Engineer: The target is cob(I)alamin adenosyltransferase from Dehalogenimonas: MTERKGMIQVFLGEGHVETSAAIGTAIRAAGYGLKVHIVFFGSASAEDITRSGTLNRLPGVVVDLVDSSDKFSLLDSDSTFLNAGGENFDVVVFDQVLSRGEQRISGERILELLKVDHGKTEIILTGNYANEKVIGVADLVTGCECEKC

The starting design is a 69-residue minibinder: MVSVSEDGFKVTLRGNRLDEEEETRRLLQIVELMKAFKKLLDLIRFGPDPDDLLEKVKEIVERFKKRAS

The predicted pose of the binder on its target:
């Protein structure tokens, strides 16, 4: 019997519209009773804290903020993102992990994260840039542009 | 690969595990979720009451459950 493997989805865009698409997708899954983990990468601004607190109150949704300066510990806690507190998540969003320029998480580190056996867990990555290797392992790639925002 | 432009948004989707019909269905769903959540997430920037915001998020989730089948 062939066991279904969770999809790896990539959302690329500018101006945070890709985040909106990814979060909307994940929250829809939570509406069906699925367990969802949302990990926001970036600075912990007041806006980020408010958003995280609001979303974290939804049934089945766990939200974490990861300061970009702490990105080096990502691999040491890979299973924690997929399995917090001994529970498997059905969907995990790594928000703003795919970036060009001065980001500390390289495409190679992202590929290492994706090599972790995630079973049936759906993995969603967002950002503004993904190299060819990351695109190549993704099952779905969605480009999101806001032409008037 | 499929794409759509609607209400000031352009979304493209390419899938390795999906045929074009399923790609289109997912694309349209993503567009609707993106539009709904973009408006909501923008409101967070102005510091609305967290309880009121939570209720609005729950309403959106319930609306989209009917479209998942």

Where do they meet?

Analyst: The binder's second strand pairs with the target strand around V141 to E145, while its two helices cover a helical face including target S20, I27, R28, T54 and L58. Every structure and binding outcome here is computed, with nothing measured.

Engineer: Does L to K at position 41 give tighter predicted binding than the start?

Analyst: No, weaker. The first-helix leucine rests against target S20 and R51. Lysine may bring unwelcome charge near that arginine, but the variant has no reliable pose to confirm it.

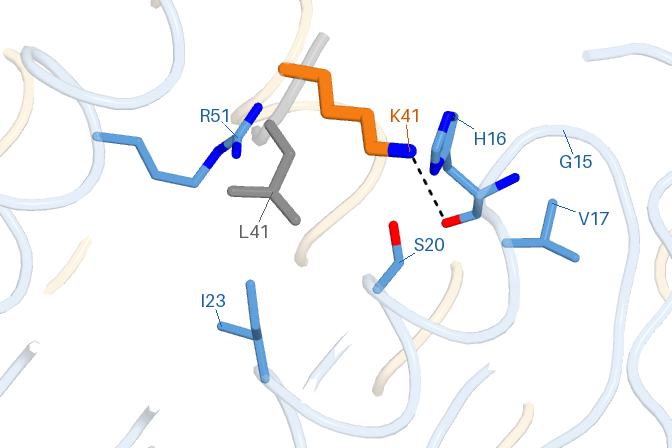
L to K at position 41 near target S20 and R51, with the old side chain gray, the new orange and target residues blue. In every panel, a dashed line is a polar contact in that particular model; the description keeps to bonds found in a majority of the models.

Engineer: True or false: D to E at position 51, V to T at 61 and F to Y at 64 change binding very little.

Analyst: False; predicted binding deteriorates. These second-helix residues originally form a salt bridge with target R57, contact I27, and graze R28 and Y32, respectively. The variant cannot be placed confidently, and no single swap can be blamed.

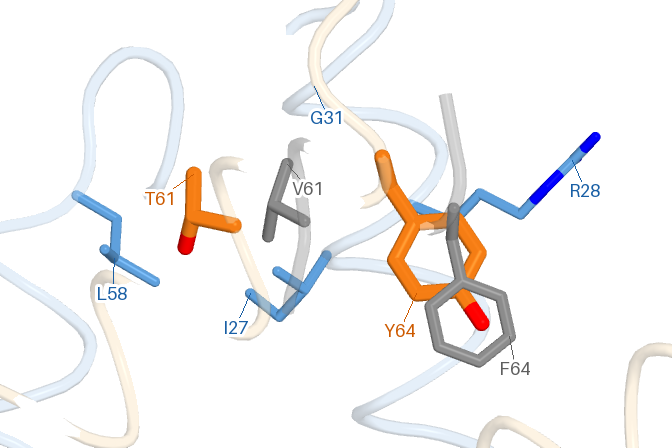
V to T at position 61 and F to Y at 64, near target I27 and R28.

Engineer: Are R to F at position 14, N to W at 16 and K to L at 65 likely to hurt?

Analyst: Yes, they are predicted to. The originals hydrogen-bond to the target backbone at V141, at A138 and D139, and at G31, respectively. Hydrophobic replacements may sacrifice side-chain bonds, though their placement is uncertain.

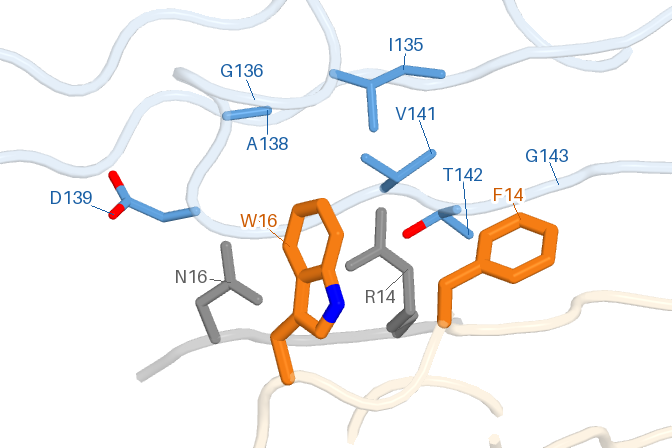
R to F at position 14 and N to W at 16, near target A138, D139 and V141.

Engineer: Does R to Y at position 45 tighten binding?

Analyst: No, modelled binding weakens. The first-helix arginine pairs with target E47, and losing its charge plausibly matters, although no dependable pose emerges.

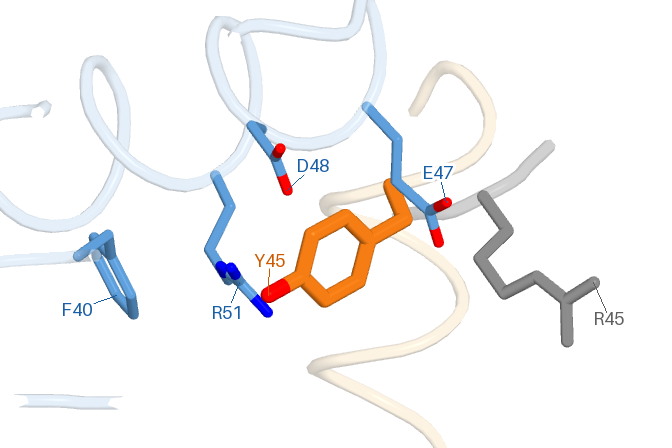
R to Y at position 45, overlaid on the earlier pose, near target E47 and D48.

Engineer: True or false: I to M at position 44 makes little difference.

Analyst: False; predicted binding improves, making this the working design. This first-helix residue trades contacts with target T50 and R51 for T54 and L55. Flexible, unbranched methionine may reach that hydrophobic patch more easily.

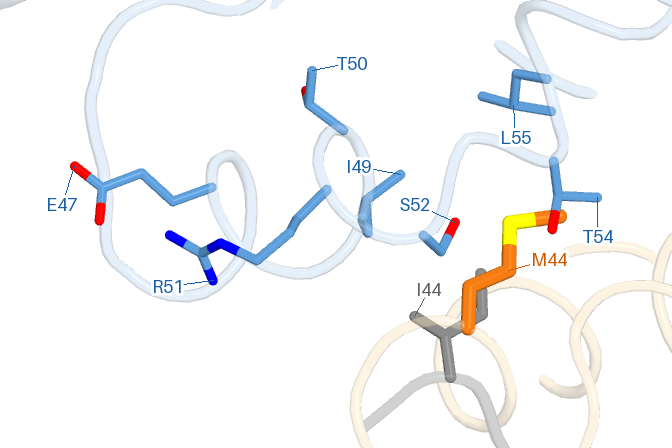
I to M at position 44, near target T50, R51, T54 and L55.

Engineer: Would L to K at position 41, L to T at 53 and A to S at 68 hurt?

Analyst: Yes, predicted binding falls sharply. Binder L41 nestles among target T19, S20, I23 and I49, whereas lysine only brushes I49. The other two positions hardly engage the target, so lysine, already unfavorable alone, is the likeliest cause.

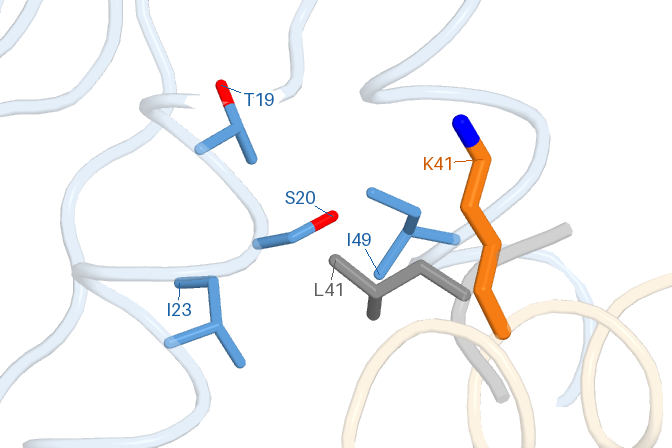
L to K at position 41, near target T19, S20, I23 and I49.

Engineer: Do S to T at position 5, L to I at 18 and L to V at 53 tighten binding?

Analyst: No, it is predicted to stay about level, so they are not kept. Position 5 still skims target E147, and loop position 18 still meets target L140. Valine makes firmer contact with target T54, without evident benefit.

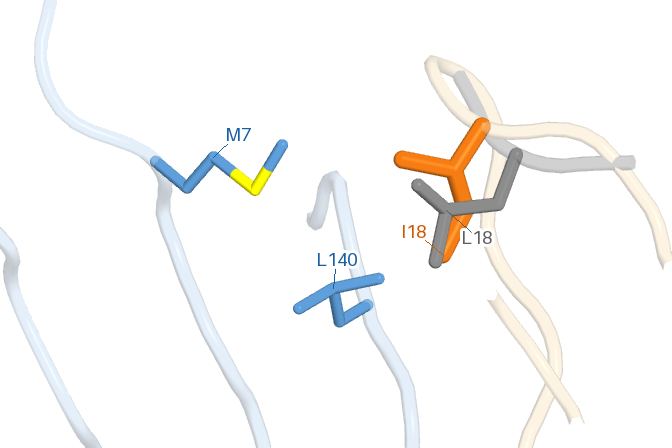
L to I at position 18, near target M7 and L140.

Engineer: True or false: N to K at position 16, I to A at 30 and A to V at 68 matter little.

Analyst: False; expected binding worsens. Lysine moves a hydrogen bond from target A138 to G136, alanine loses the first helix's contact with target F11, and valine gains contact with target Y32. Uncovering that phenylalanine could be costly, but this round cannot isolate it.

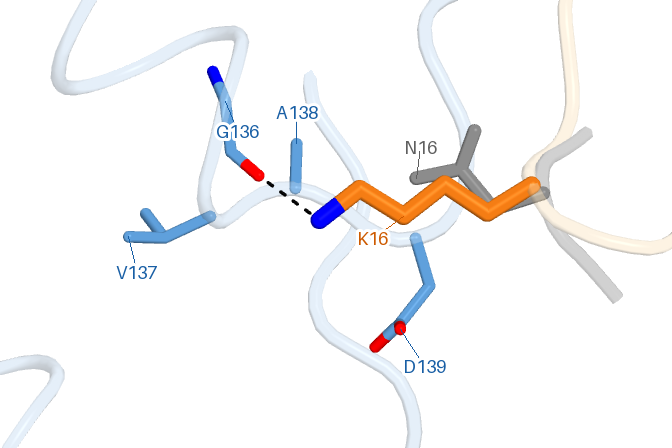
N to K at position 16, near target G136, A138 and D139.

Engineer: Is R to S at position 14 likely to hurt?

Analyst: Yes, the prediction is weaker binding. The strand's backbone bond to target V141 survives, but nearby binder N16 loses its bond to target D139, so the cost may be indirect.

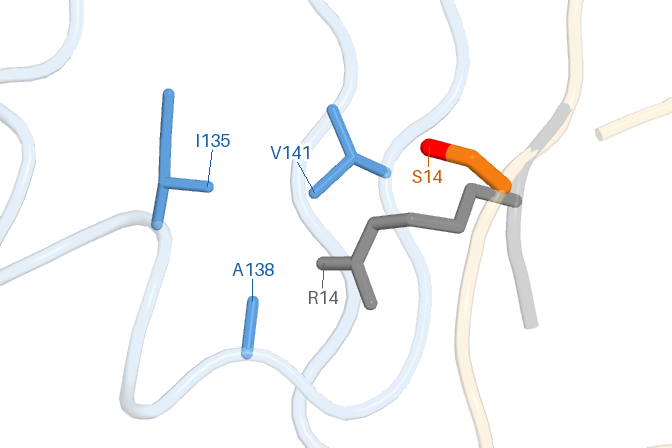
R to S at position 14, near target I135, A138 and V141.

Engineer: Does K to T at position 38 bind more tightly than the working design?

Analyst: Yes, it is predicted to, and it carries forward. Lysine lies against target V17, while threonine hydrogen-bonds to target S20. A short hydroxyl side chain seems well matched to that serine facing the first helix.

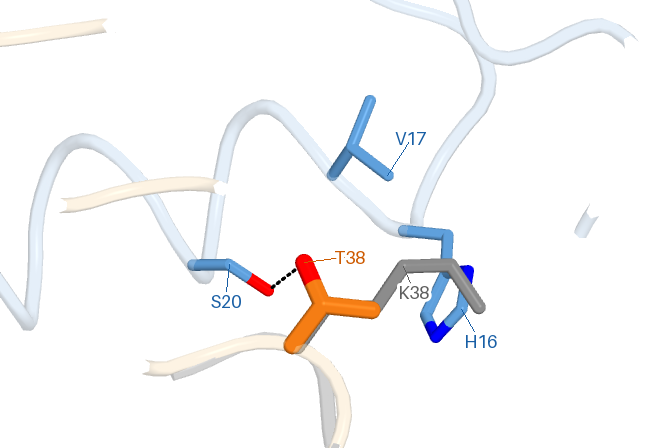
K to T at position 38, near target H16, V17 and S20.

Engineer: True or false: M to A at position 34 changes little.

Analyst: False; computed binding declines. From the first helix, methionine spans target V17, A21 and C144, linking the target's helix and strand. Alanine reaches only A21, probably leaving a gap.

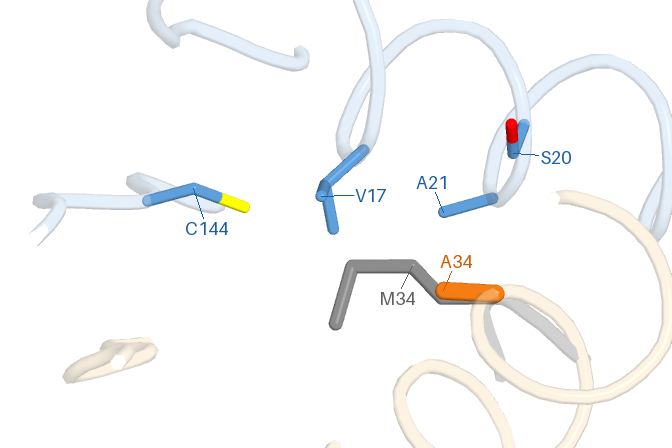
M to A at position 34, near target V17, A21 and C144.

Engineer: Would V to I at position 57 harm the interaction?

Analyst: Yes, it is expected to. Both side chains meet target L58 from the second helix. Binder L33 loses target T25 while binder K65 gains target G31, so the contacts offer no clear explanation.

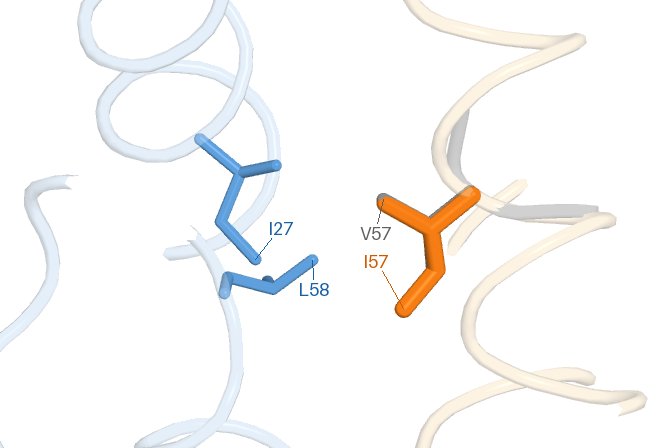
V to I at position 57, near target I27 and L58.

Engineer: Does L to M at position 13 tighten binding?

Analyst: No, predicted binding loosens. This strand residue engages target L140 more fully, but among other shifts, binder L41 loses target L55 and binder D42 loses its hydrogen bond to target H16. Those losses may outweigh the gains.

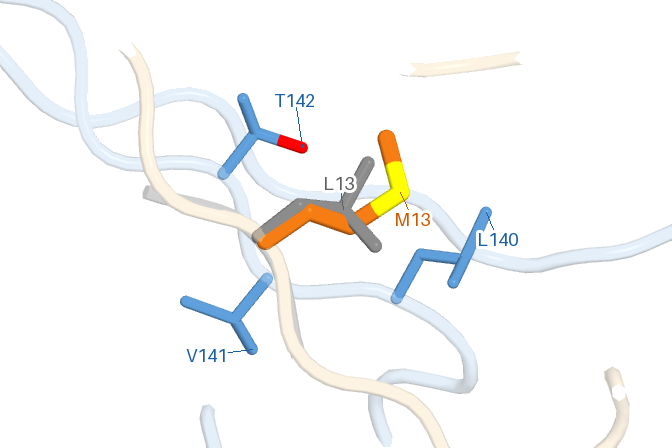
L to M at position 13, near target L140, V141 and T142.

Engineer: True or false: N to K at position 16 alone has little effect.

Analyst: False; modelled binding deteriorates. Lysine again bonds to target G136 instead of A138. Binder R17 loses its salt bridge to target D139 and binder L18 leaves target L140, suggesting a disturbed loop.

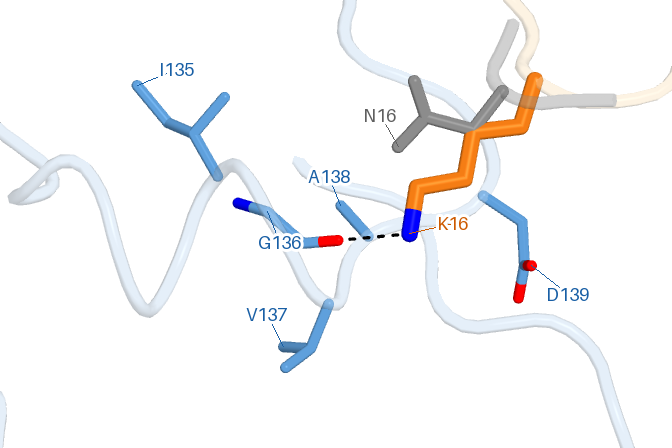
N to K at position 16, near target G136, A138 and D139.

Engineer: Is L to F at position 54 likely to hurt?

Analyst: Yes, predicted affinity drops. The second-helix leucine touches target T54, R57 and L58. Phenylalanine keeps only the latter two, perhaps because its flat ring fits less well.

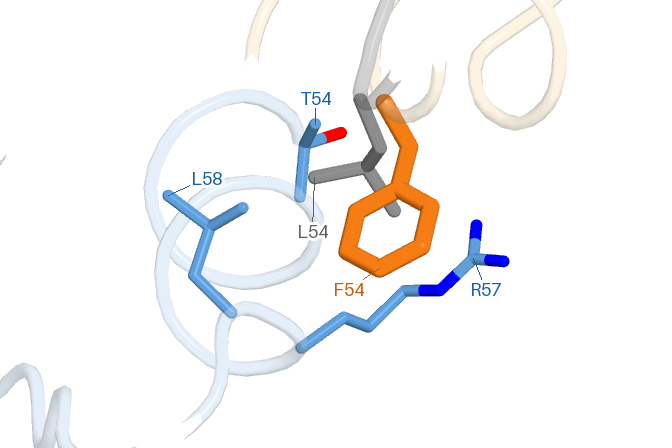
L to F at position 54, near target T54, R57 and L58.

Engineer: Do S to E at position 5, G to S at 15 and L to I at 54 tighten binding?

Analyst: Yes, in the prediction, and all three join the working design. Serine adds a hydrogen bond from the second strand to the backbone of target D139. Isoleucine retains target T54, R57 and L58, and position 5 still has no stable contact. The new bond is a plausible contributor, but credit cannot be assigned.

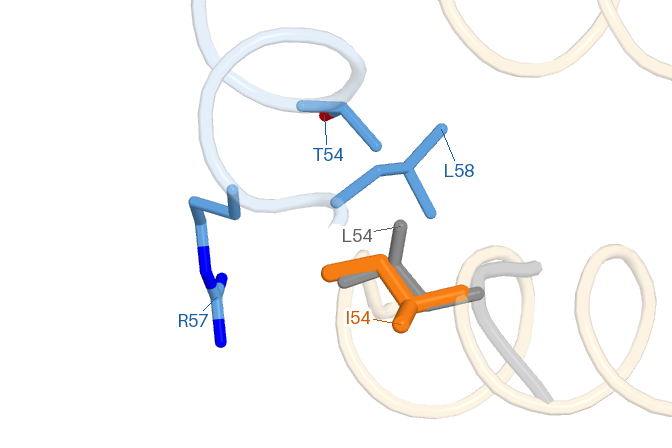
L to I at position 54, near target T54, R57 and L58.

Engineer: True or false: T to V at position 12 changes binding very little.

Analyst: True, as modelled, and threonine stays. Either residue pairs with target G143 through its backbone, which probably makes the hydroxyl dispensable.

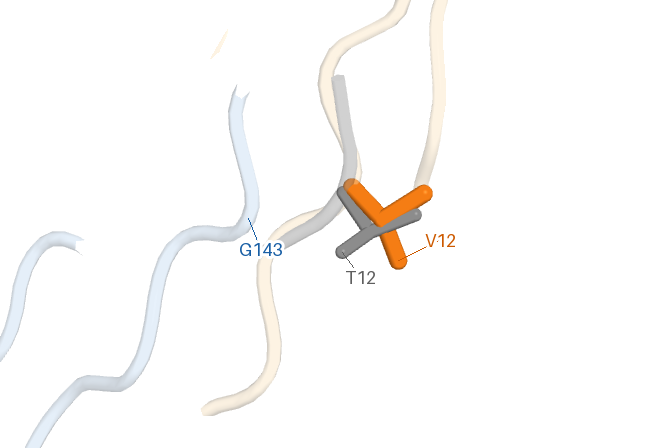
T to V at position 12, near target G143.

Engineer: Would R to S at position 14, N to K at 16 and Q to I at 29 hurt?

Analyst: No, predicted binding stays about the same, and the working design stands. Backbone pairing with target V141 and D139 persists, as does position 29's contact with target R28. Serine loses a hydrogen bond to target I135, lysine gains one to target G136, and binder S15 loses its bond to target D139. The first two swaps are each unfavorable alone in earlier designs, and the contacts don't settle why this combination is tolerated.

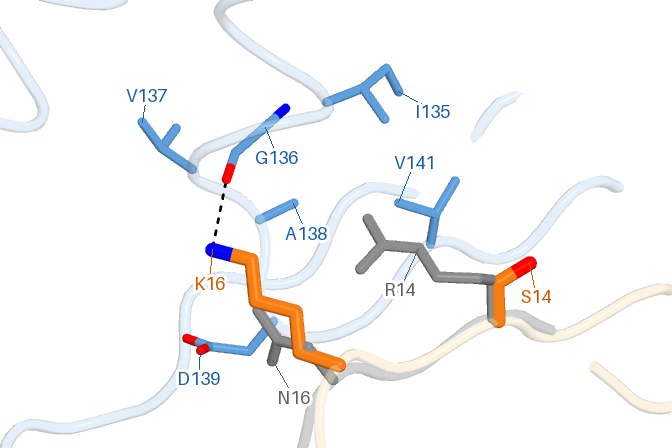
R to S at position 14 and N to K at 16, near target I135, G136, D139 and V141.

Engineer: Which design comes out best?

Analyst: The one carrying E5, S15, T38, M44 and I54, predicted to be far better than the start, with a confidently modelled interface: MVSVEEDGFKVTLRSNRLDEEEETRRLLQIVELMKAFTKLLDLMRFGPDPDDLIEKVKEIVERFKKRAS

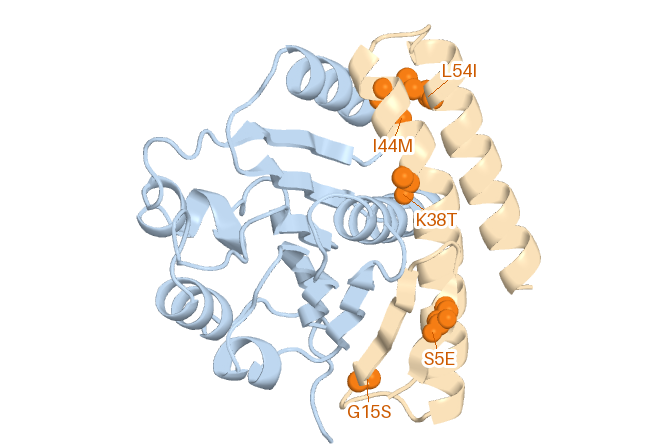
The final complex, with the target pale blue, the binder pale orange and changed side chains as orange spheres.

Engineer: What does this target want from a binder?

Analyst: The predictions favor a strand and loop paired along target D139 to E147, with polar residues at binder positions 14 to 16. On the helices, they favor hydrophobic side chains: methionine at 34 and 44, leucine at 41, isoleucine or leucine at 54, valine at 57 and possibly isoleucine at 30. They also favor threonine at 38 facing target S20, and arginine at 45 beside acidic target E47 and D48. They disfavor lysine at 41, alanine at 34, methionine at 13, extra bulk at 57, and the aromatic rings tried at 45 and 54.